The binder covered a mostly helical patch on a bacterial carbonic anhydrase, where nonpolar side chains lay among polar and charged ones. The binder met this surface with two helices, the first lying along one target helix and the second reaching across to a neighbouring stretch of helix and loop.

Target sequence: MFKEIGNINGEIQPVKSARRKFLKLAALGGGASLFNLALPTSTVMASGHSDLLLLSCMDFRLMHKIEDYMQNRGYSNNYDHIILAGASLGALTTKFPAWNKTFWQHLEIAIQLHSINKVMVMDHRDCGAYKTILNKDFFKNPADEMSIHTHYLKNLRAMINKRYPSLGVESLLMALDGTVETVT

Starting binder: SPEREREIERLKDRLDRLLERFMVLEREIFRLRREVRRARRNGEDPGDAERRLAAVQARESPVVTADAETNTRLQKLDLEEAQRFTRRLLAS

The predicted pose of the binder on its target:
Amino acid sequence: MFKEIGNINGEIQPVKSARRKFLKLAALGGGASLFNLALPTSTVMASGHSDLLLLSCMDFRLMHKIEDYMQNRGYSNNYDHIILAGASLGALTTKFPAWNKTFWQHLEIAIQLHSINKVMVMDHRDCGAYKTILNKDFFKNPADEMSIHTHYLKNLRAMINKRYPSLGVESLLMALDGTVETVT
Amino acid sequence: SPEREREIERLKDRLDRLLERFMVLEREIFRLRREVRRARRNGEDPGDAERRLAAVQARESPVVTADAETNTRLQKLDLEEAQRFTRRLLAS
């Protein structure tokens, strides 16, 4: 019953062509990527630019500190942000495979629509998701805590680098006071 | 399928073993870094501790690579159903 957009004023509008291009772009990730995505047509037509995708945890104690960190790094209004419980662990855990998929889908979207050149993965200390998912408490031993975060940060970095060799990856650990350590 | 489920469990078991190996290496790295710092504070030669540190770090890289490969395969097995669903949506 509804006509396609573009007939209202007598001009022809290429509505279906844009949808087909969007679906075609989603499929082009085929041979090397298993994470082909269906993207909204309007999103493909309205792309912009941001420098990076930030992955961080949902921990309410750190939202302002994360924003301050990004501002101090010069990224205000210049990054996409995905939040998963446990950040790097959330992207990797076998307990919640849908979270892995969600991360990779957001990364593909950020690459296609915002032309990002970097992923920033920010874990944090005293992470409830680490304690729950791994069923362990690492906060009493800061070196073990650092090491378990390093494991997942390095794992995710290796997976990102393999799939998208041209992307930069920063791997970070924020303490509850907002100080940040870099994982090399 | 039962075969797919068994493969998933084998891969999860491998991830657990790789994590355990990684944690052992990391505890040694932490200890050796502490030895290097102590030697430098005391004006001693840190060279032996530095050589041992480099050797342990070299053993860590293959563990990270194996973990990433194992996780990639596991995520591929879990995501094949999601990819089939996405293809059905695109065809509709």

The structures and the changes in binding described here were all predicted, not measured. Each step made one or more swaps in the template, the best binder up to that point.

## Step 1: Lys12Glu

Lys12, on the binder's first helix, rested against Thr94 in a target loop. With Lys12Glu, the predictions suggested, the binder may well bind the target far less avidly. The variant had no reliable placement on the target, so its contacts could not be read. Glutamate shortened the side chain and reversed its charge, and either change could have mattered. The template kept lysine.

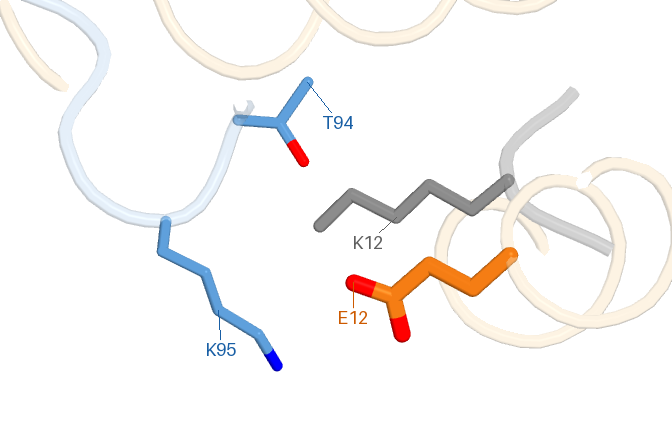
Lys12Glu beside the target's Thr94 and Lys95, with the old side chain in gray, the new one in orange and target residues in blue. Each close-up shows one of several predicted models, with close polar atoms joined by dashes; the text goes by what most predictions agree on, which may be fewer bonds.

## Step 2: Leu74Val

Leu74, on the binder's second helix, only grazed the target's Thr94. In simulations of the complex, the Leu74Val variant was predicted to bind more favorably than the template. Valine packed against Thr94, and the binder shifted, taking its Asn71 off the target's Met159. The shorter, branched side chain may have let the helix settle more comfortably against the loop. This variant became the template.

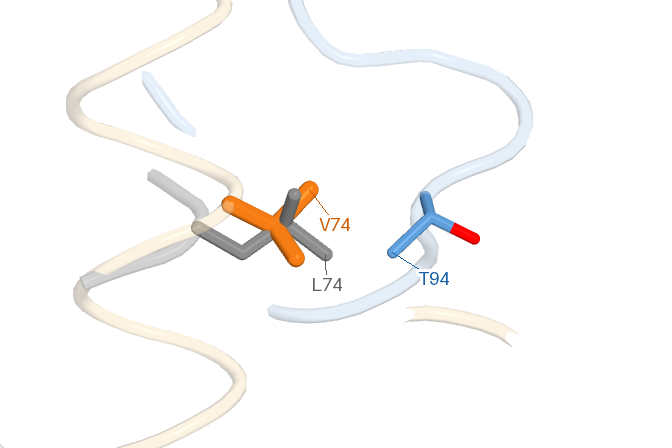
Leu74Val with the target's Thr94.

## Step 3: Ala68Ile, Gln75Phe and Leu79Tyr

On the second helix, Ala68 brushed the target's Asn155, Ala158 and Met159, and Leu79 brushed its Lys101. Gln75 packed against the target's Asn100 and hydrogen-bonded to Trp104 and the backbone of Ala91. It would seem that the three swaps left predicted affinity much lower.

No trustworthy binding arrangement emerged. Phenylalanine could not have supplied glutamine's hydrogen bonds, and the added bulk may have crowded the interface, but no single swap could be blamed. None was kept.

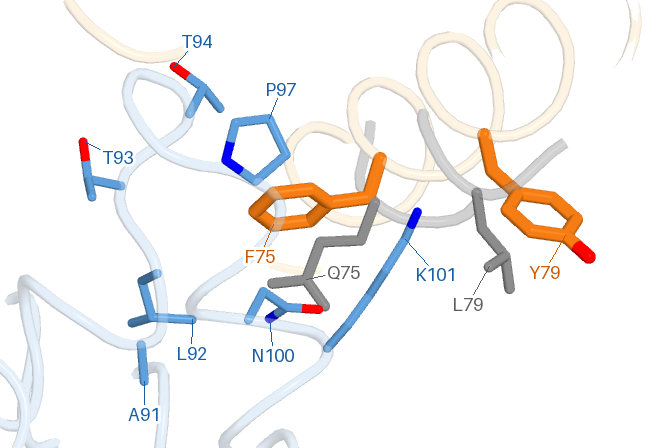
Gln75Phe and Leu79Tyr with target residues including Ala91, Asn100 and Lys101.

## Step 4: Asn71Leu

The binder's Asn71 hydrogen-bonded to the backbone of the target's Leu92. Against the template, Asn71Leu likely lost on predicted binding, and by a wide margin. Leucine packed against Leu92, but the binder moved: its Glu26 lost a hydrogen bond to the target's Ser147, its Gln75 lost one to Trp104, and its Asp78 left Pro97. The asparagine's amide probably helped hold the helix in register, which a nonpolar side chain of similar size could not do. Asn71 stayed.

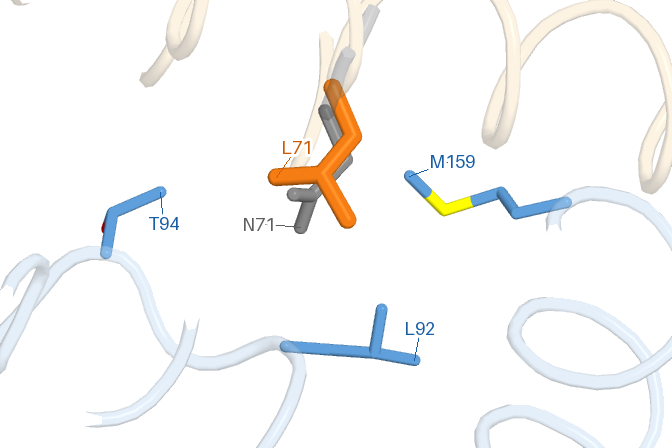
Asn71Leu with the target's Leu92, Thr94 and Met159.

## Step 5: Met23Leu, Arg34Glu and Leu79Asp

On the first helix, Met23 lay against the target's Phe138, Asp144, Ser147 and Ile148, while Arg34 had no lasting contact. Leu79, on the second, skimmed the target's Lys101. With these swaps, the modelled binder may well bind the target more avidly.

Asp79 formed a salt bridge with Lys101, Leu23 packed only against Ser147, and Glu34 remained clear of the target. As the binder shifted, its Glu26 lost the hydrogen bond to Ser147 and its Asp67 stopped packing against the target's His151. Pairing an acid with the lysine was a plausible source of the gain, though the swaps were not tested separately. All three entered the template.

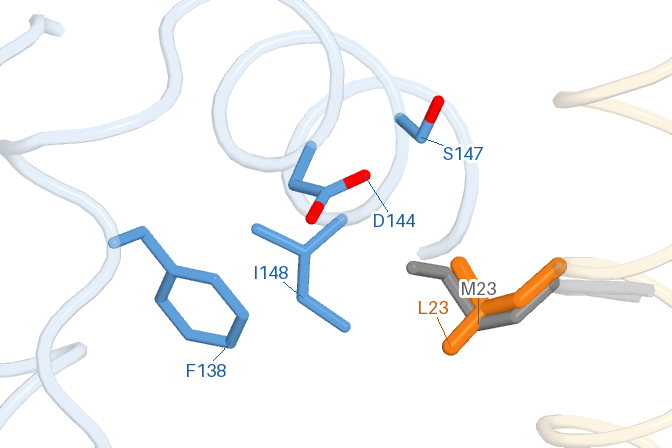
Met23Leu with the target's Phe138, Asp144, Ser147 and Ile148.

## Step 6: Glu26His

Glu26, on the first helix, packed against the target's Ser147. In simulations, the Glu26His variant was predicted to bind less favorably than the template. Yet histidine hydrogen-bonded to Ser147 and packed against both it and Thr150, while the binder's Leu23 reached the target's Ile148. These added contacts did not explain the loss, although giving up a negative charge may have contributed. Glu26 was retained.

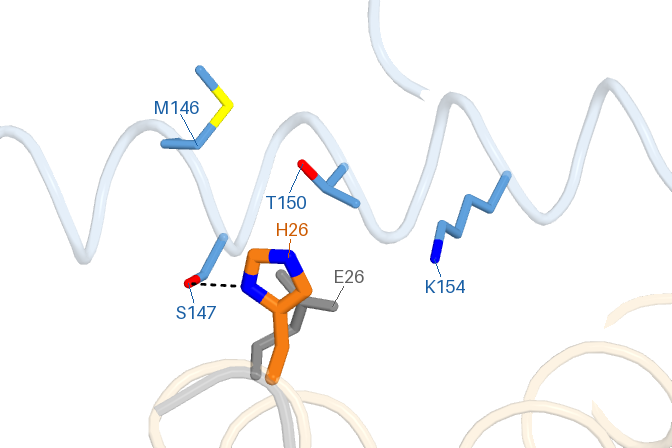
Glu26His with the target's Met146, Ser147, Thr150 and Lys154.

## Step 7: Lys12Tyr, Ala82Trp and Leu90Trp

Lys12 leaned on the target's Thr94, whereas Ala82 and Leu90, toward the end of the second helix, had no persistent target contact. These aromatic swaps appeared to leave computed affinity far lower. The variant could not be placed with confidence. Losing Lys12 may have been enough, given step 1, but the bulky tryptophans could also have interfered. The template was unchanged.

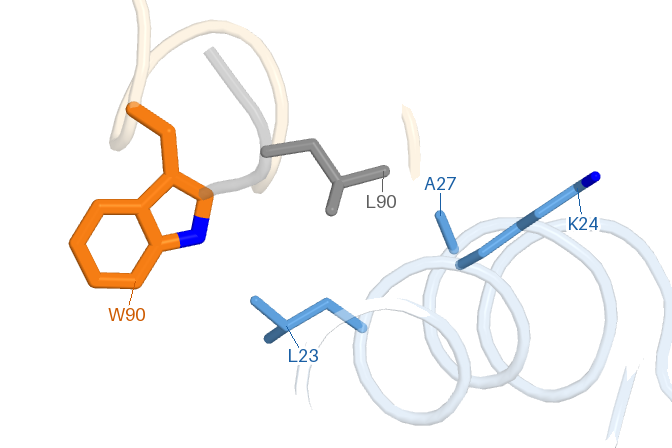
Leu90Trp, with the variant laid onto the earlier design's pose, beside the target's Leu23, Lys24 and Ala27.

## Step 8: Lys12Asn

This swap replaced only the binder lysine that lay against the target's Thr94. Compared with the template, Lys12Asn likely lost heavily on predicted binding. Asparagine hydrogen-bonded to Thr94, but the binder shifted and its Gln75 lost the hydrogen bonds to the target's Trp104 and Ala91 backbone. Since a neutral replacement fared poorly, as an acidic one had, the position seemed to need lysine's reach, its positive charge, or both. The swap was dropped.

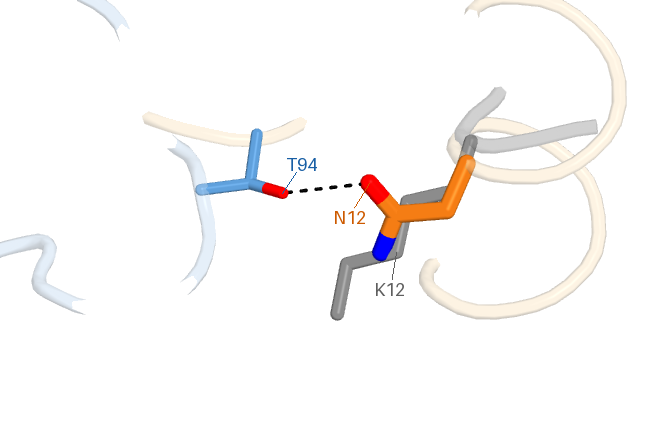
Lys12Asn with the target's Thr94.

## Step 9: Glu26Asp, Asp79Gln and Ala82Arg

The binder's Glu26 touched the target's Ser147, Asp79 was paired with the target's Lys101, and Ala82 had no regular partner. With these swaps, the binder may well bind far less avidly, according to the predictions.

It adopted a different placement, in which none of the new side chains held a contact. Shortening residue 26 and neutralizing residue 79 may have loosened both helices, though their effects could not be separated from that of Arg82. All were discarded.

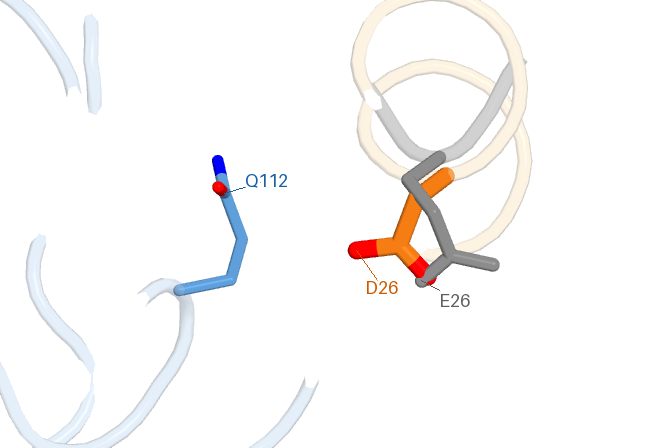
Glu26Asp, with the old binder laid onto the new pose, beside the target's Gln112.

## Step 10: Arg27Lys, Glu60Asp and Asp67Ile

The binder's Arg27 and Glu60 formed salt bridges with the target's Asp144 and Lys154, respectively, and its Asp67 packed against Asn155. In simulations, the triple variant was predicted to bind much less favorably than the template.

Its position on the target was too uncertain to interpret. The swaps at 27 and 60 preserved charge but altered reach and geometry, on which salt bridges depend, while isoleucine removed a polar group. Any of these could have been responsible, and none was carried forward.

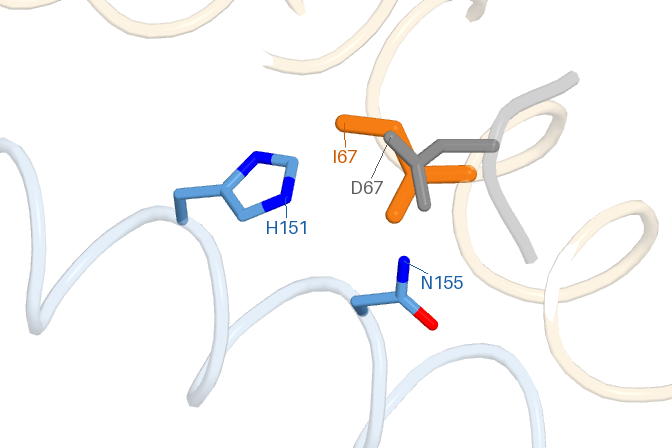
Asp67Ile, with the variant laid onto the earlier design's pose, beside the target's His151 and Asn155.

## Step 11: Arg27Tyr, Asn71Arg and Gln75Leu

Arg27 paired with the target's Asp144, and Asn71 hydrogen-bonded to its Leu92 backbone. Gln75 bonded to the target's Trp104 and Ala91 backbone and lay against Asn100. It would seem that replacing all three left predicted affinity sharply lower.

In the shifted complex, Tyr27 had no stable contact. Arg71 packed against the target's Leu92 and Met159, Leu75 against Pro97 and Asn100, and the binder's Ala68 against Met159. Taken together, the new packing apparently could not make up for the lost salt bridge and hydrogen bonds. The template stood.

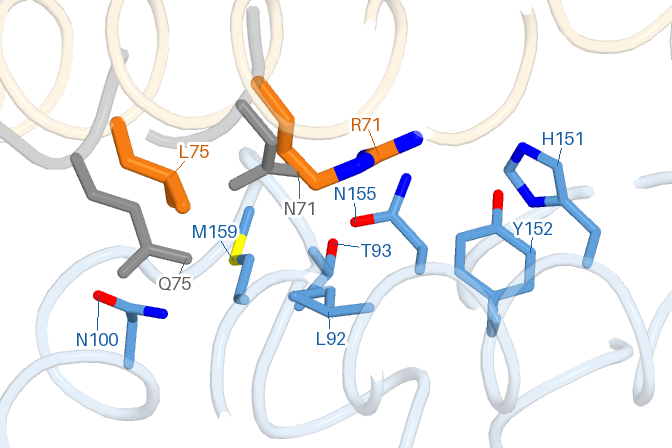
Gln75Leu and Asn71Arg with target residues including Leu92, Asn100 and Met159.

## Step 12: Thr72Val

Thr72, on the second helix, made only glancing contact with the target's Met159. Against the template, Thr72Val was predicted to lose badly on binding. No dependable pose was found. Valine has nearly threonine's shape but a methyl in place of its hydroxyl, so the hydroxyl may have mattered, although the contacts showed no role for it. Threonine remained.

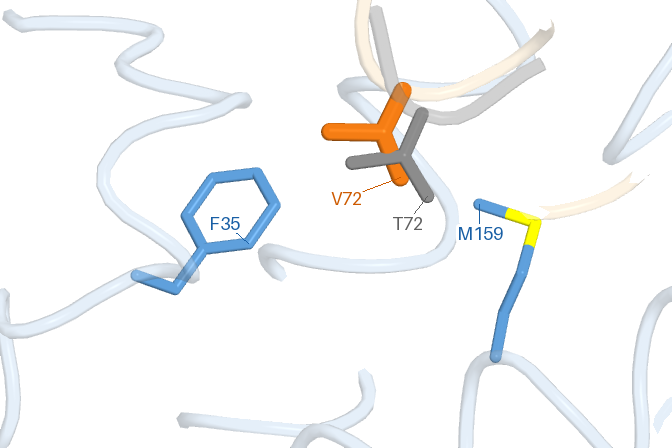
Thr72Val with the target's Phe35 and Met159.

## Step 13: Thr72Leu

The same threonine, just in reach of the target's Met159, was exchanged for a longer side chain. With Thr72Leu, the modelled binder may well bind much less avidly. Leucine packed against the target's Lys162, and the binder's Asn71 regained Met159, so the contacts offered no explanation. Both replacements at 72 were nonpolar, suggesting that a small polar residue suited this position. The swap was not kept.

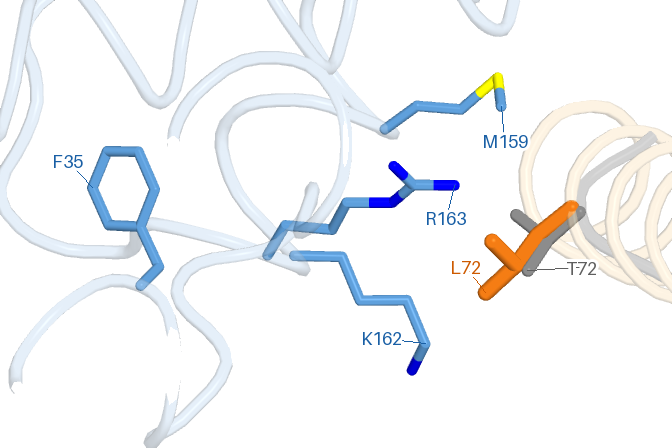
Thr72Leu with the target's Phe35, Met159, Lys162 and Arg163.

## Step 14: Asp78Gln

Asp78, on the second helix, rested on the target's Pro97. In simulations, the Asp78Gln variant was predicted to bind more favorably than the template. Glutamine kept that contact, packed against the target's Thr94 and hydrogen-bonded to its backbone. The binder's Asp79 also gained packing against the target's Lys101. Glutamine's extra length and its amide, which can donate a hydrogen bond where aspartate ordinarily cannot, probably suited the loop. This variant became the template.

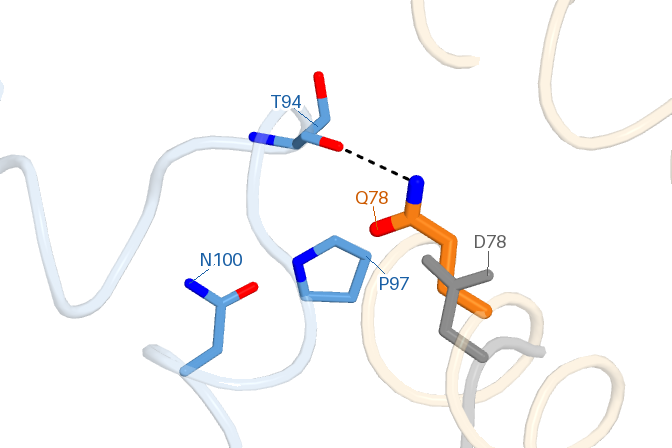
Asp78Gln with the target's Thr94, Pro97 and Asn100.

## Step 15: Asp67Met

In this template, the binder's Asp67 hydrogen-bonded to the target's His151 and packed against Asn155. Asp67Met seemed to leave computed affinity lower.

Methionine packed against both residues without the hydrogen bond, and the binder shifted. Its Phe22 reached the target's Lys154, its Glu26 left Ser147 for a salt bridge with that lysine, and its Ala68 met Ala158. Its Asn71, however, lost the bond to the target's Leu92 backbone. The lost hydrogen bonds may have outweighed the new contacts. Asp67 stayed.

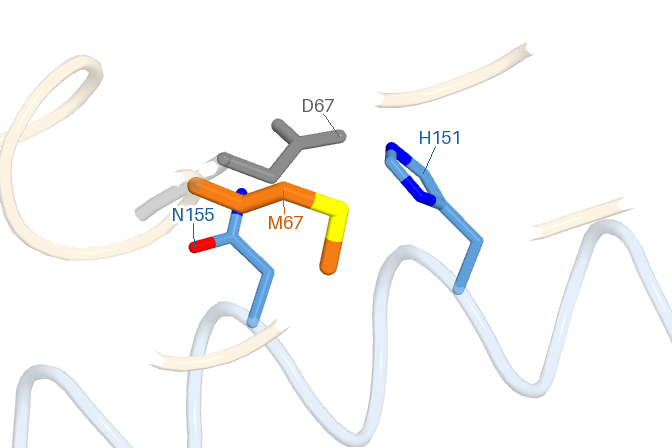
Asp67Met with the target's His151 and Asn155.

## Step 16: Arg27Tyr, Val74Tyr and Gln78Asn

Arg27 formed its salt bridge with the target's Asp144, and Val74 lay against Thr94. Gln78 packed against the target's Thr94 and Pro97 and bonded to the Thr94 backbone. Against the template, this combination likely lost by a large margin in predicted binding.

Tyr27 again held no contact. Tyr74 packed against Thr94 and bonded to its backbone, while Asn78 left Thr94, kept Pro97 and made a backbone hydrogen bond to the target's Lys101. The binder shifted, bringing its Phe22 onto the target's Lys154 and its Asn71 onto Met159. The missing salt bridge, shared with step 11, was a possible cause but was never isolated. The swaps were set aside.

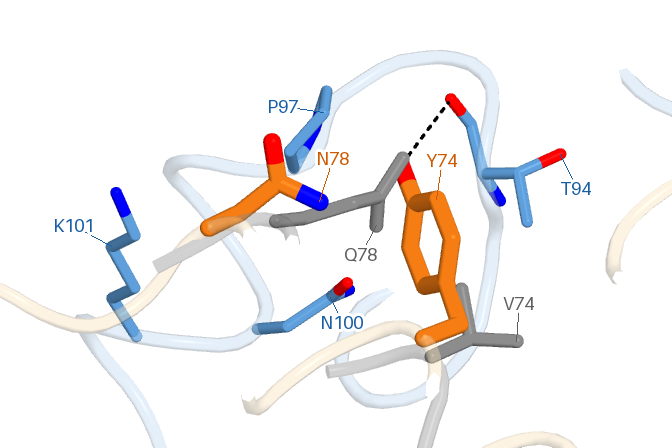
Gln78Asn and Val74Tyr with the target's Thr94, Pro97, Asn100 and Lys101.

## The resulting design

The best design was the template from step 14, carrying Met23Leu, Arg34Glu, Leu74Val, Asp78Gln and Leu79Asp. It was predicted to bind far better than the starting binder, and its interface was modelled with confidence.

Final binder: SPEREREIERLKDRLDRLLERFLVLEREIFRLREEVRRARRNGEDPGDAERRLAAVQARESPVVTADAETNTRVQKLQDEEAQRFTRRLLAS

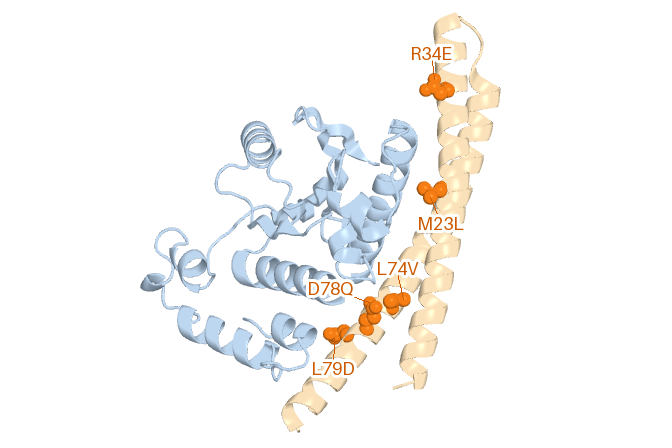
The whole final complex, with the target in pale blue, the binder in pale orange and the side chains that differ from the start as orange spheres.

## What the target favored

Around the target's Thr94, the predictions favored a long, basic Lys12, a compact Val74 and a Gln78 able to reach the loop backbone. They also favored amides at binder positions 71 and 75, which bonded to the target's Leu92 backbone and to its Trp104 and Ala91 backbone, respectively. An aspartate at 67 suited the target's His151, and threonine was preferred at 72 for reasons the contacts left unclear.

The best model paired the binder's Arg27, Glu60 and Asp79 with the target's Asp144, Lys154 and Lys101, although these positions were changed only in combination. Along the target helix from Ala143 to Lys154, packing came from the binder's Leu19, Phe22, Phe30 and Val64, all untested, together with Leu23 and Glu26, where glutamate fared better than histidine.

The predictions argued against trading polar anchors for nonpolar side chains, adding several bulky residues at once, or taking extra contacts as evidence of improvement. They favored modest changes that brought a complementary side chain to a lightly engaged spot while keeping the salt bridges and the hydrogen bonds to the target's backbone.